Designing a minibinder against a tail protein of Candidatus Desulfatibia profunda

A tryptophan on a beta strand is the landmark of this site on the tail protein of Candidatus Desulfatibia profunda. The site spans strands, a loop and short stretches of helix, mixing hydrophobic and charged side chains. Every structure and binding effect described here is computed, and none is measured.

The target, possibly one domain of the full protein: MAADDFTITPTWVDVVDPIFNNVVTLSENYKKDFQNISDIPIERFVLRFIGLSDADAETVYEHYKSRYAGYDDFAWKTAAIPTYINGFCDLGGADLAGRWIDGSLKITHGAYHVDMELTFEKTI

The starting binder, a helical protein of 65 residues: QSLREVFEEVYYEALELAESEDETSTIVKLLQKYGPNAKSLEEVLEGAKKAIEAFKKAKAEAAAQ

Co-folded model of the target and the binder:
């Protein structure tokens, strides 16, 4: 049973520039030497929720709390992943396993809505 | 400047049209109708435009009754 699945579809998802573990060193001649240590980048997605009801905003907030922010992983369910990023990131229509990023939660209240933002990091 | 920034400006302009939680829920549901099935950012933006037009029409018809 996957009670901690994330099922709220974001309004917009930004794919963050992937993070490669590259090392830059200076040689004895003061020339820069570049090394790539990992072939698999760290992939992050910024999920933006614009115009949430109080109930939906509470659901997102409680999910973030239930994970202890970035501590516990969860599945971002396929039904809640905007279709347009599947082709961009070759997601294959599968759920994404990952974690929130600590401190990434932003909440802004409008007159009749709540806007939220969270960053999701995919598990390799 | 970017397509994403233009889209967000249109989205927030649409939310300013709503004058209640019910109207906000309505326009958000309309905006979400076009988003999850879009295959490109341009389709998302075009869908948002359609949702705004539908919302304005429905609001005008309600006021006429």
């Amino acid at each position: 049973m996957a009670a901690d699945d994330f099922t709220i579809t974001p309004t917009w998802v930004d794919v963050v520039d992937p993070i490669f573990n590259n090392v830059v060193t200076l040689s004895e001649n003061y020339k820069k030497d570049f090394q790539n240590i990992s072939d698999i980048p760290i992939e992050r997605f910024v999920l933006r929720f614009i115009g949430l009801s109080d109930a939906d905003a509470e659901t997102v907030y409680e999910h973030y709390k239930s994970r202890y922010a970035g501590y516990d992983d969860f599945a971002w369910k396929t039904a809640a992943i905007p279709t347009y990023i599947n082709g961009f990131c070759d997601l294959g229509g599968a759920d994404l396993a990952g974690r929130w990023i600590d401190g990434s939660l932003k909440i802004t209240h409008g007159a009749y809505h709540v806007d939220m933002e969270l960053t999701f990091e995919k598990t390799i | 400047q970017s397509l994403r920034e233009v889209f967000e400006e249109v989205y927030y302009e649409a939310l300013e049209l709503a004058e209640s939680e019910d109207e906000t829920s309505t326009i958000v549901k309309l905006l979400q109708k076009y988003g999850p099935n879009a295959k490109s950012l341009e389709e998302v933006l075009e869908g948002a435009k359609k949702a705004i037009e539908a919302f304005k029409k429905a609001k005008a018809e309600a006021a006429a009754q």

Each mutant is made from, and compared with, the best design so far, called the working design. All changes are in the binder.

1. Is Leu15→Asn/Glu19→Arg likely to be harmful to binding? Prediction: Yes, likely harmful. Leu15, in the binder's first helix, rests against the target's Gly51 and His113, while Glu19, in the following loop, shares a backbone hydrogen bond with the target's Tyr112. The mutant cannot be placed confidently on the target. Making a hydrophobic contact polar may be costly, but the charge reversal could also contribute.

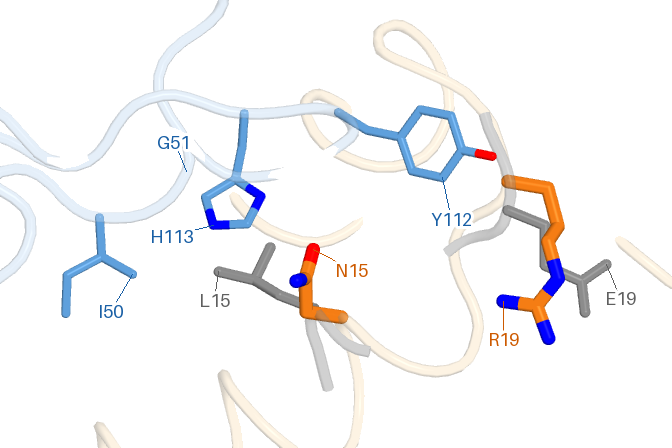
Leu15→Asn/Glu19→Arg near the target's Ile50, Gly51, Tyr112 and His113, with old side chains gray, new ones orange and target residues blue. Dashes in these pictures mark polar contacts in a single prediction; the text goes by what most predictions agree on, which may be fewer bonds.

2. Is binding lost with Val6→Gln/Leu45→Val? Prediction: No, it should be roughly preserved. Position 6, in the first helix, has no lasting target contact with either side chain. In the third helix, Val45 reaches the target's Trp12, which Leu45 did not. That hydrophobic contact brings no clear net gain here, and the starting binder remains the working design.

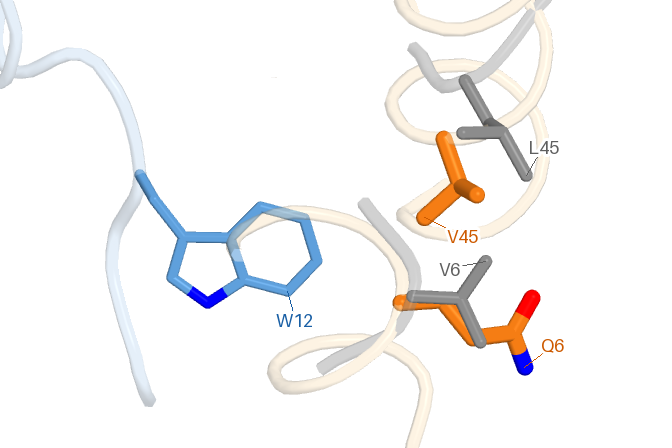
Leu45→Val and Val6→Gln, shown with the target's Trp12.

3. Is Tyr11→Phe/Ser40→Asp/Leu41→Phe expected to be affinity-enhancing or affinity-reducing? Prediction: Expected to be reducing. The binder's Tyr11, in the first helix, lies against the target's Thr11 and Ile50, whereas Ser40 in a loop and Leu41 in the third helix have no regular partners there. No dependable model of the complex emerges. The missing tyrosine hydroxyl, the added charge and the bulkier ring at 41 are all possible causes.

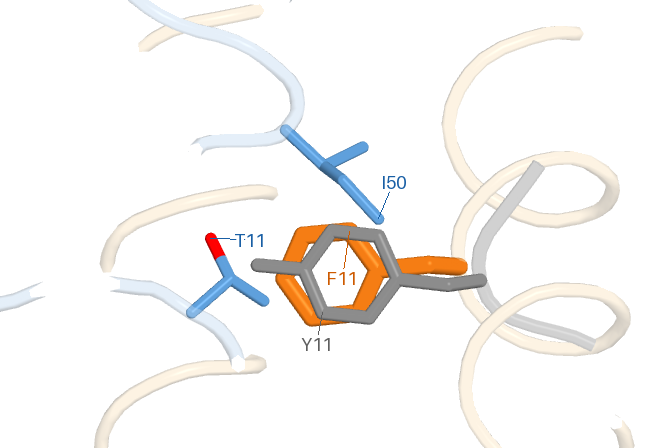
Tyr11→Phe beside the target's Thr11 and Ile50.

4. How would Phe7→Ala/Leu15→Asn change the binder's engagement with the target? Prediction: It is expected to weaken engagement. Both changes strip hydrophobic surface from the first helix, where Phe7 meets the target's Trp12 and Leu15 meets its Gly51 and His113. The binder's position becomes uncertain. Asn15 has now appeared in two poorer mutants, which casts suspicion on it without isolating its effect.

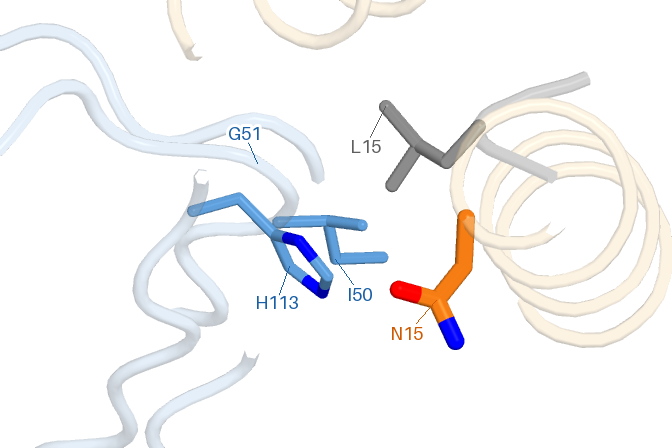
Leu15→Asn among the target's Ile50, Gly51 and His113.

5. Is Glu8→Tyr worth making? Prediction: Probably not; binding is predicted to fall. Glu8, in the binder's first helix, forms a salt bridge with the target's Arg48, and the tyrosine version has no convincing bound arrangement. An aromatic ring can stack against arginine but cannot balance its charge, so this spot probably prefers an acid.

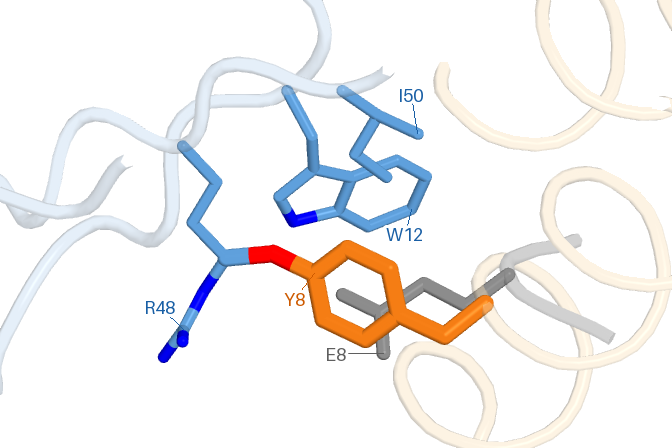
Glu8→Tyr with the target's Trp12, Arg48 and Ile50.

6. Is Ala14→Gly/Leu41→Lys likely to be harmful to binding? Prediction: No, likely beneficial. Neither binder position, 14 in the first helix or 41 in the third, holds a persistent target contact before or after. Elsewhere, the binder's Glu21 gains a hydrogen bond to the backbone of the target's Asp54. A small shift in how the binder sits may be responsible, though neither change can be credited alone. This mutant becomes the working design.

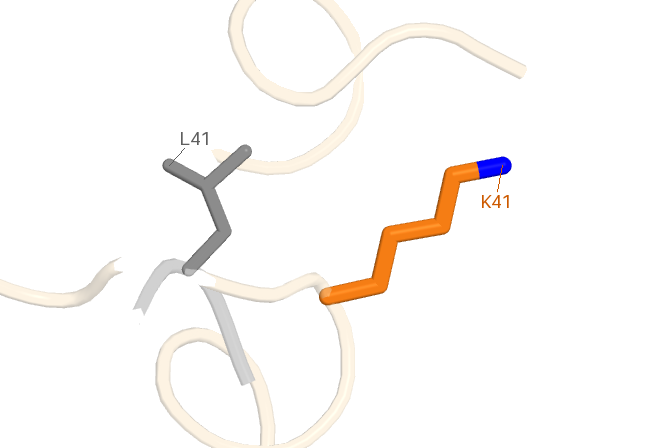
Leu41→Lys, with the old binder laid onto the new pose and no target residue near enough to draw.

7. Is binding lost with Leu15→Tyr? Prediction: Yes, it is expected to decline. Leucine fits against the target's Gly51 and His113, but with tyrosine the complex is no longer modelled with confidence. Taken with the asparagine mutants, this suggests a preference for a medium-sized, nonpolar side chain at position 15.

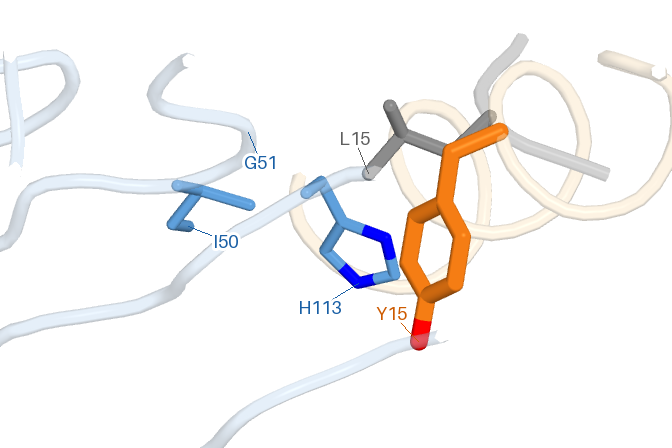
Leu15→Tyr next to the target's Ile50, Gly51 and His113.

8. Is Gly47→Ala expected to be affinity-enhancing or affinity-reducing? Prediction: Expected to be enhancing. Position 47 stays clear of the target, but alanine favors helices more than glycine does and may steady the binder's third helix. The interface rearranges: the binder's Phe7, Glu21 and Lys41 gain packing against the target's Thr11, Tyr112 and Trp12, respectively. The binder's Leu15 leaves the target's Gly51, and hydrogen bonds from its Glu21 and Asn37 to the target's Asp54 and Thr83 disappear. Ala47 joins the working design.

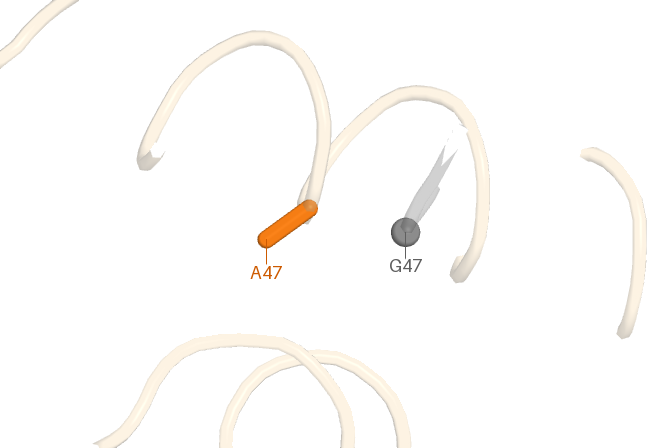
Gly47→Ala, with no target residue close enough to appear.

9. How would Glu43→Asp change the binder's engagement with the target? Prediction: It is expected to weaken engagement greatly. Glu43, in the third helix, has no settled contact with the target, yet shortening it leaves the binder without a reliable placement. Aspartate keeps the charge but suits helices less well. The contacts themselves do not explain the drop.

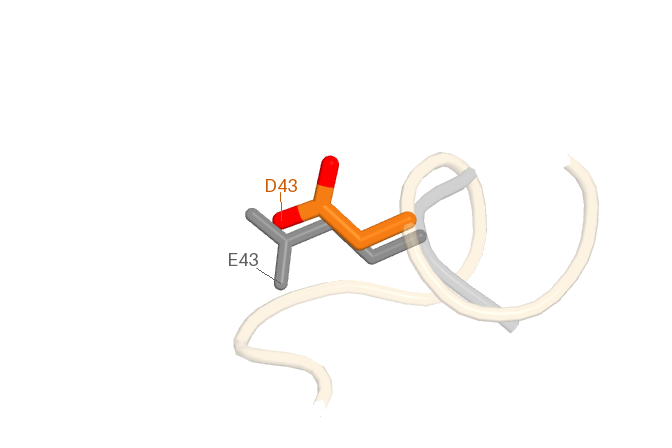
Glu43→Asp, too far from the target for any of its residues to be drawn.

10. Would Pro36→Lys be worthwhile? Prediction: Probably not; binding is predicted to fall sharply. At the end of the binder's second helix, Pro36 grazes the target's Thr83, and lysine brushes Tyr84 instead. The binder's Leu15 regains the target's Gly51, but its Phe7 loses the target's Thr11, and its Lys41 loses both the packing with the target's Trp12 and a hydrogen bond to the Val13 backbone. In this setting, the cost seems to come from a loosened hold on that strand.

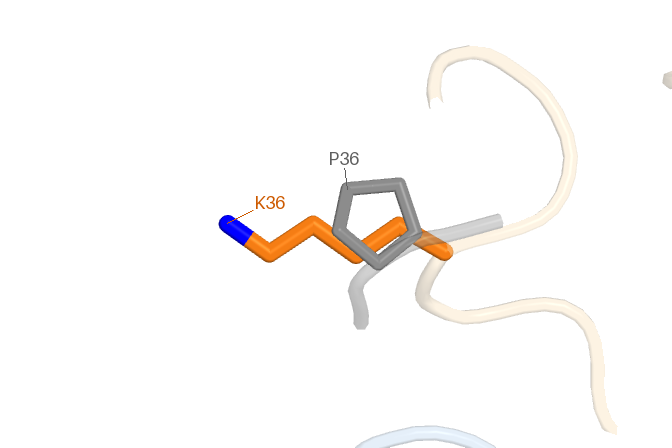
Pro36→Lys, with no target residue within drawing range.

11. Is Val6→Gln/Gly35→Gln/Leu45→Val likely to be harmful to binding? Prediction: Yes, likely harmful. Gln6 stays off the target, Val45 again meets the target's Trp12, and Gln35 skims its Thr11. The binder's Tyr11 even gains a hydrogen bond to the backbone of the target's Ile50, so the contacts offer no explanation. Glycine may suit the end of the second helix, but the working design has changed since the other two changes proved neutral, leaving the cause open.

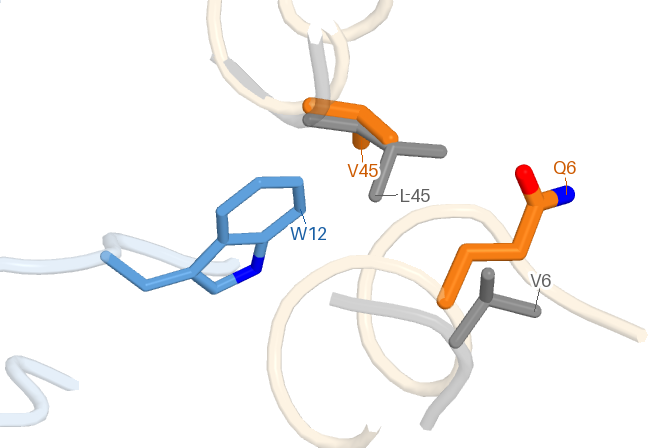
Leu45→Val and Val6→Gln, drawn with the target's Trp12.

12. Is binding lost with Tyr12→Leu? Prediction: Yes, a steep decline is expected. The binder's Tyr12, in the first helix, presses against the target's Ile50 and Asp115 and hydrogen-bonds to the latter. Leucine retains only a faint touch on Asp115. This mixed greasy and acidic patch appears to need tyrosine's reach, broad ring and polar tip, although their separate contributions are unknown.

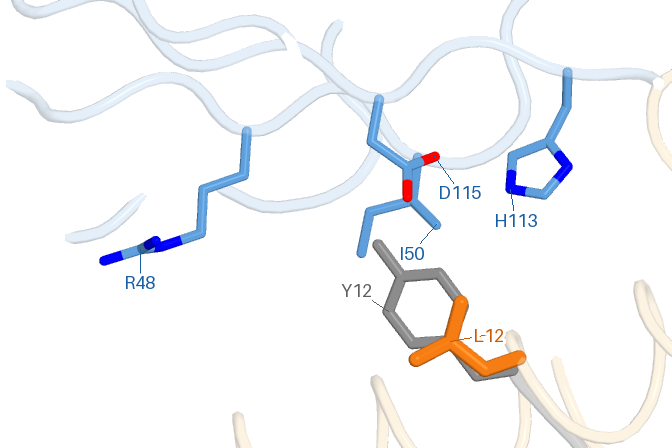
Tyr12→Leu amid the target's Arg48, Ile50, His113 and Asp115.

13. Is Asn37→Asp/Leu45→Val expected to be affinity-enhancing or affinity-reducing? Prediction: Expected to be strongly reducing. Asn37, in the loop between the binder's second and third helices, lightly touches the target's Thr83, and aspartate gives that up. Val45 picks up the target's Trp12 as before. Since Val45 was tolerated in mutant 2, the new negative charge in the loop is the likelier cause.

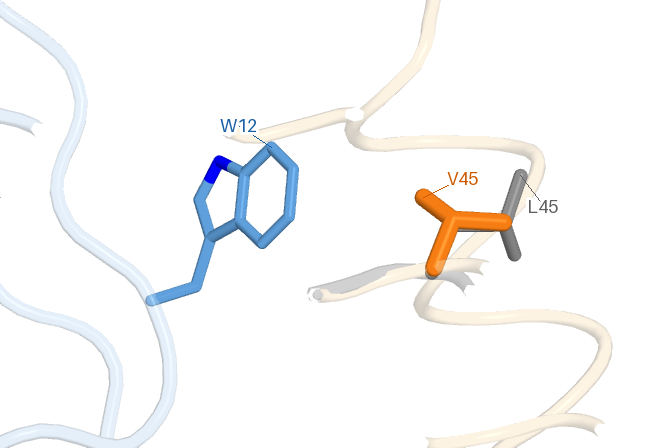
Leu45→Val alongside the target's Trp12.

14. How would Lys33→Ile/Asn37→Asp change the binder's engagement with the target? Prediction: It is expected to weaken engagement considerably. Position 33, in the second helix, keeps no hold on the target as either residue, and Asp37 again lacks the light contact with the target's Thr83. Two large drops now share Asp37, strengthening the suspicion, though so marginal a contact hardly explains their size.

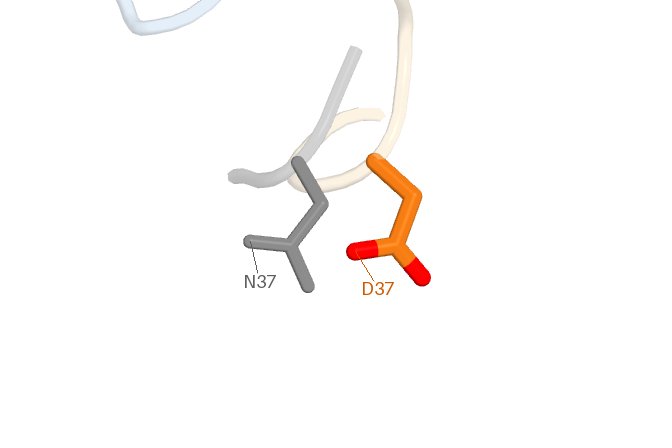
Asn37→Asp, with no target residue near enough to show.

15. Is Lys33→Ile/Glu43→Asp worth pursuing? Prediction: Probably not; binding is predicted to fall. Neither binder position makes a sustained target contact, before or after, so any effect is presumably indirect. The decline is milder than with Asp43 alone, a reminder that predicted effects need not add up.

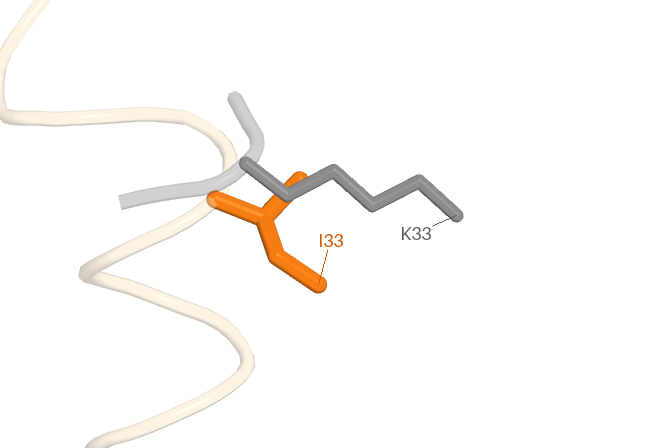
Lys33→Ile from the double mutant, with no target residue close enough to draw.

16. Is Lys33→Ile alone likely to be harmful to binding? Prediction: Yes, likely harmful. No target contact at this position is made or broken. Isoleucine removes a charge and puts a branched, greasy side chain in the second helix, which may suit the binder's own fold less well. The working design keeps Lys33.

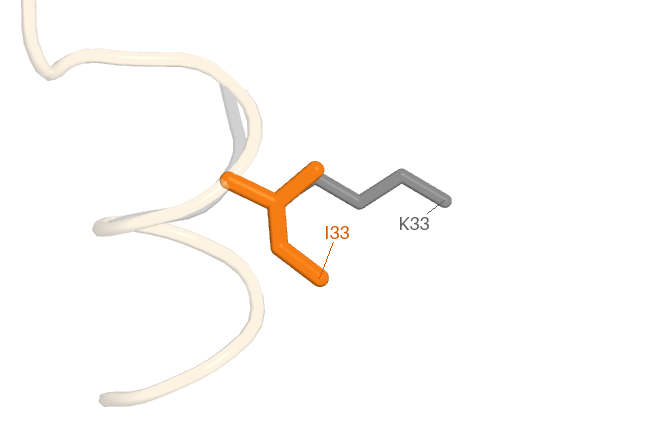
Lys33→Ile as a single change, with no target residue in drawing range.

17. Is binding lost with Val6→Gln/Pro36→Lys/Leu45→Val? Prediction: No, a gain is expected. Gln6 remains away from the target, Lys36 gives up proline's slight touch on the target's Thr83, and Val45 nestles against the target's Trp12. Lys36 alone was strongly unfavorable, and the other pair was neutral in the starting binder, so the benefit seems to depend on the combination. Perhaps Val45 secures the hold on the tryptophan that Lys36 alone loosened. All three changes enter the working design.

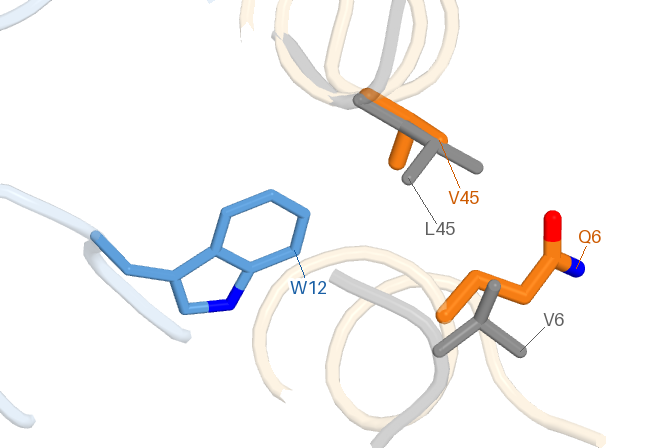
Leu45→Val and Val6→Gln, pictured with the target's Trp12.

18. Is Glu8→His/Glu19→Ala expected to be affinity-enhancing or affinity-reducing? Prediction: Expected to be strongly reducing. The binder's Glu8 pairs with the target's Arg48 and leans on its Ile50, while Glu19 shares the backbone hydrogen bond with the target's Tyr112. The mutant yields no trustworthy bound structure. Histidine cannot supply the negative charge, echoing the result with tyrosine at position 8, but Ala19 may share the blame.

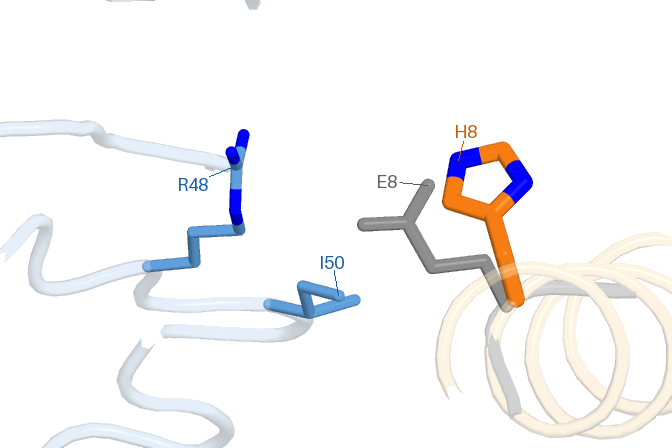
Glu8→His beside the target's Arg48 and Ile50.

The best design overall is mutant 17, which carries Val6→Gln/Ala14→Gly/Pro36→Lys/Leu41→Lys/Leu45→Val/Gly47→Ala. It is predicted to bind far better than the starting binder, with a confidently modelled interface.

Its sequence: QSLREQFEEVYYEGLELAESEDETSTIVKLLQKYGKNAKSKEEVVEAAKKAIEAFKKAKAEAAAQ

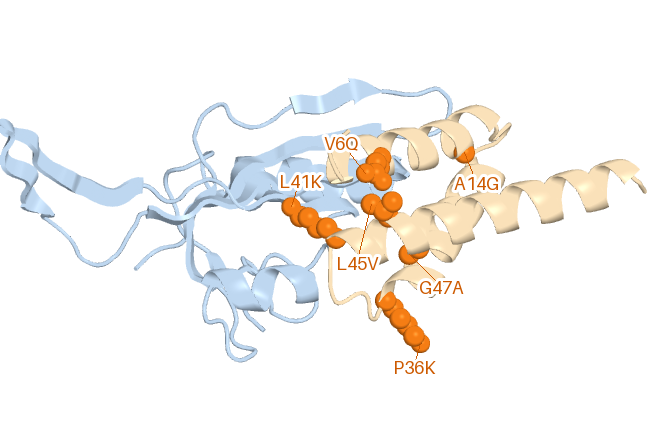
The whole final complex, with the target pale blue, the binder pale orange and side chains that differ from the start as orange spheres.

The predictions favor a binder that surrounds the target's Trp12 with nonpolar surface, here from Leu3, Phe7, Val44, Val45 and the long stems of Arg4 and Lys41. In the final model, the binder's Lys41 also packs against the target's Tyr84, hydrogen-bonds to its Val13 backbone and forms a salt bridge with its Asp14.

Along the binder's first helix, they favor an acid at 8 for the target's Arg48, tyrosine at 12 for its Ile50 and Asp115, and leucine at 15 against its His113. The binder's Tyr11, over the target's Thr11 and Ile50, and Glu19, beside its Tyr112, look worth keeping, though neither was changed alone. Away from direct contact, alanine is preferred to glycine at binder position 47.

The predictions argue against removing the charge at binder position 8, shrinking 12, or placing a polar or bulky residue at 15. They also disfavor isoleucine at 33, aspartate at 43 and probably at 37, and lysine at 36 unless Gln6 and Val45 accompany it.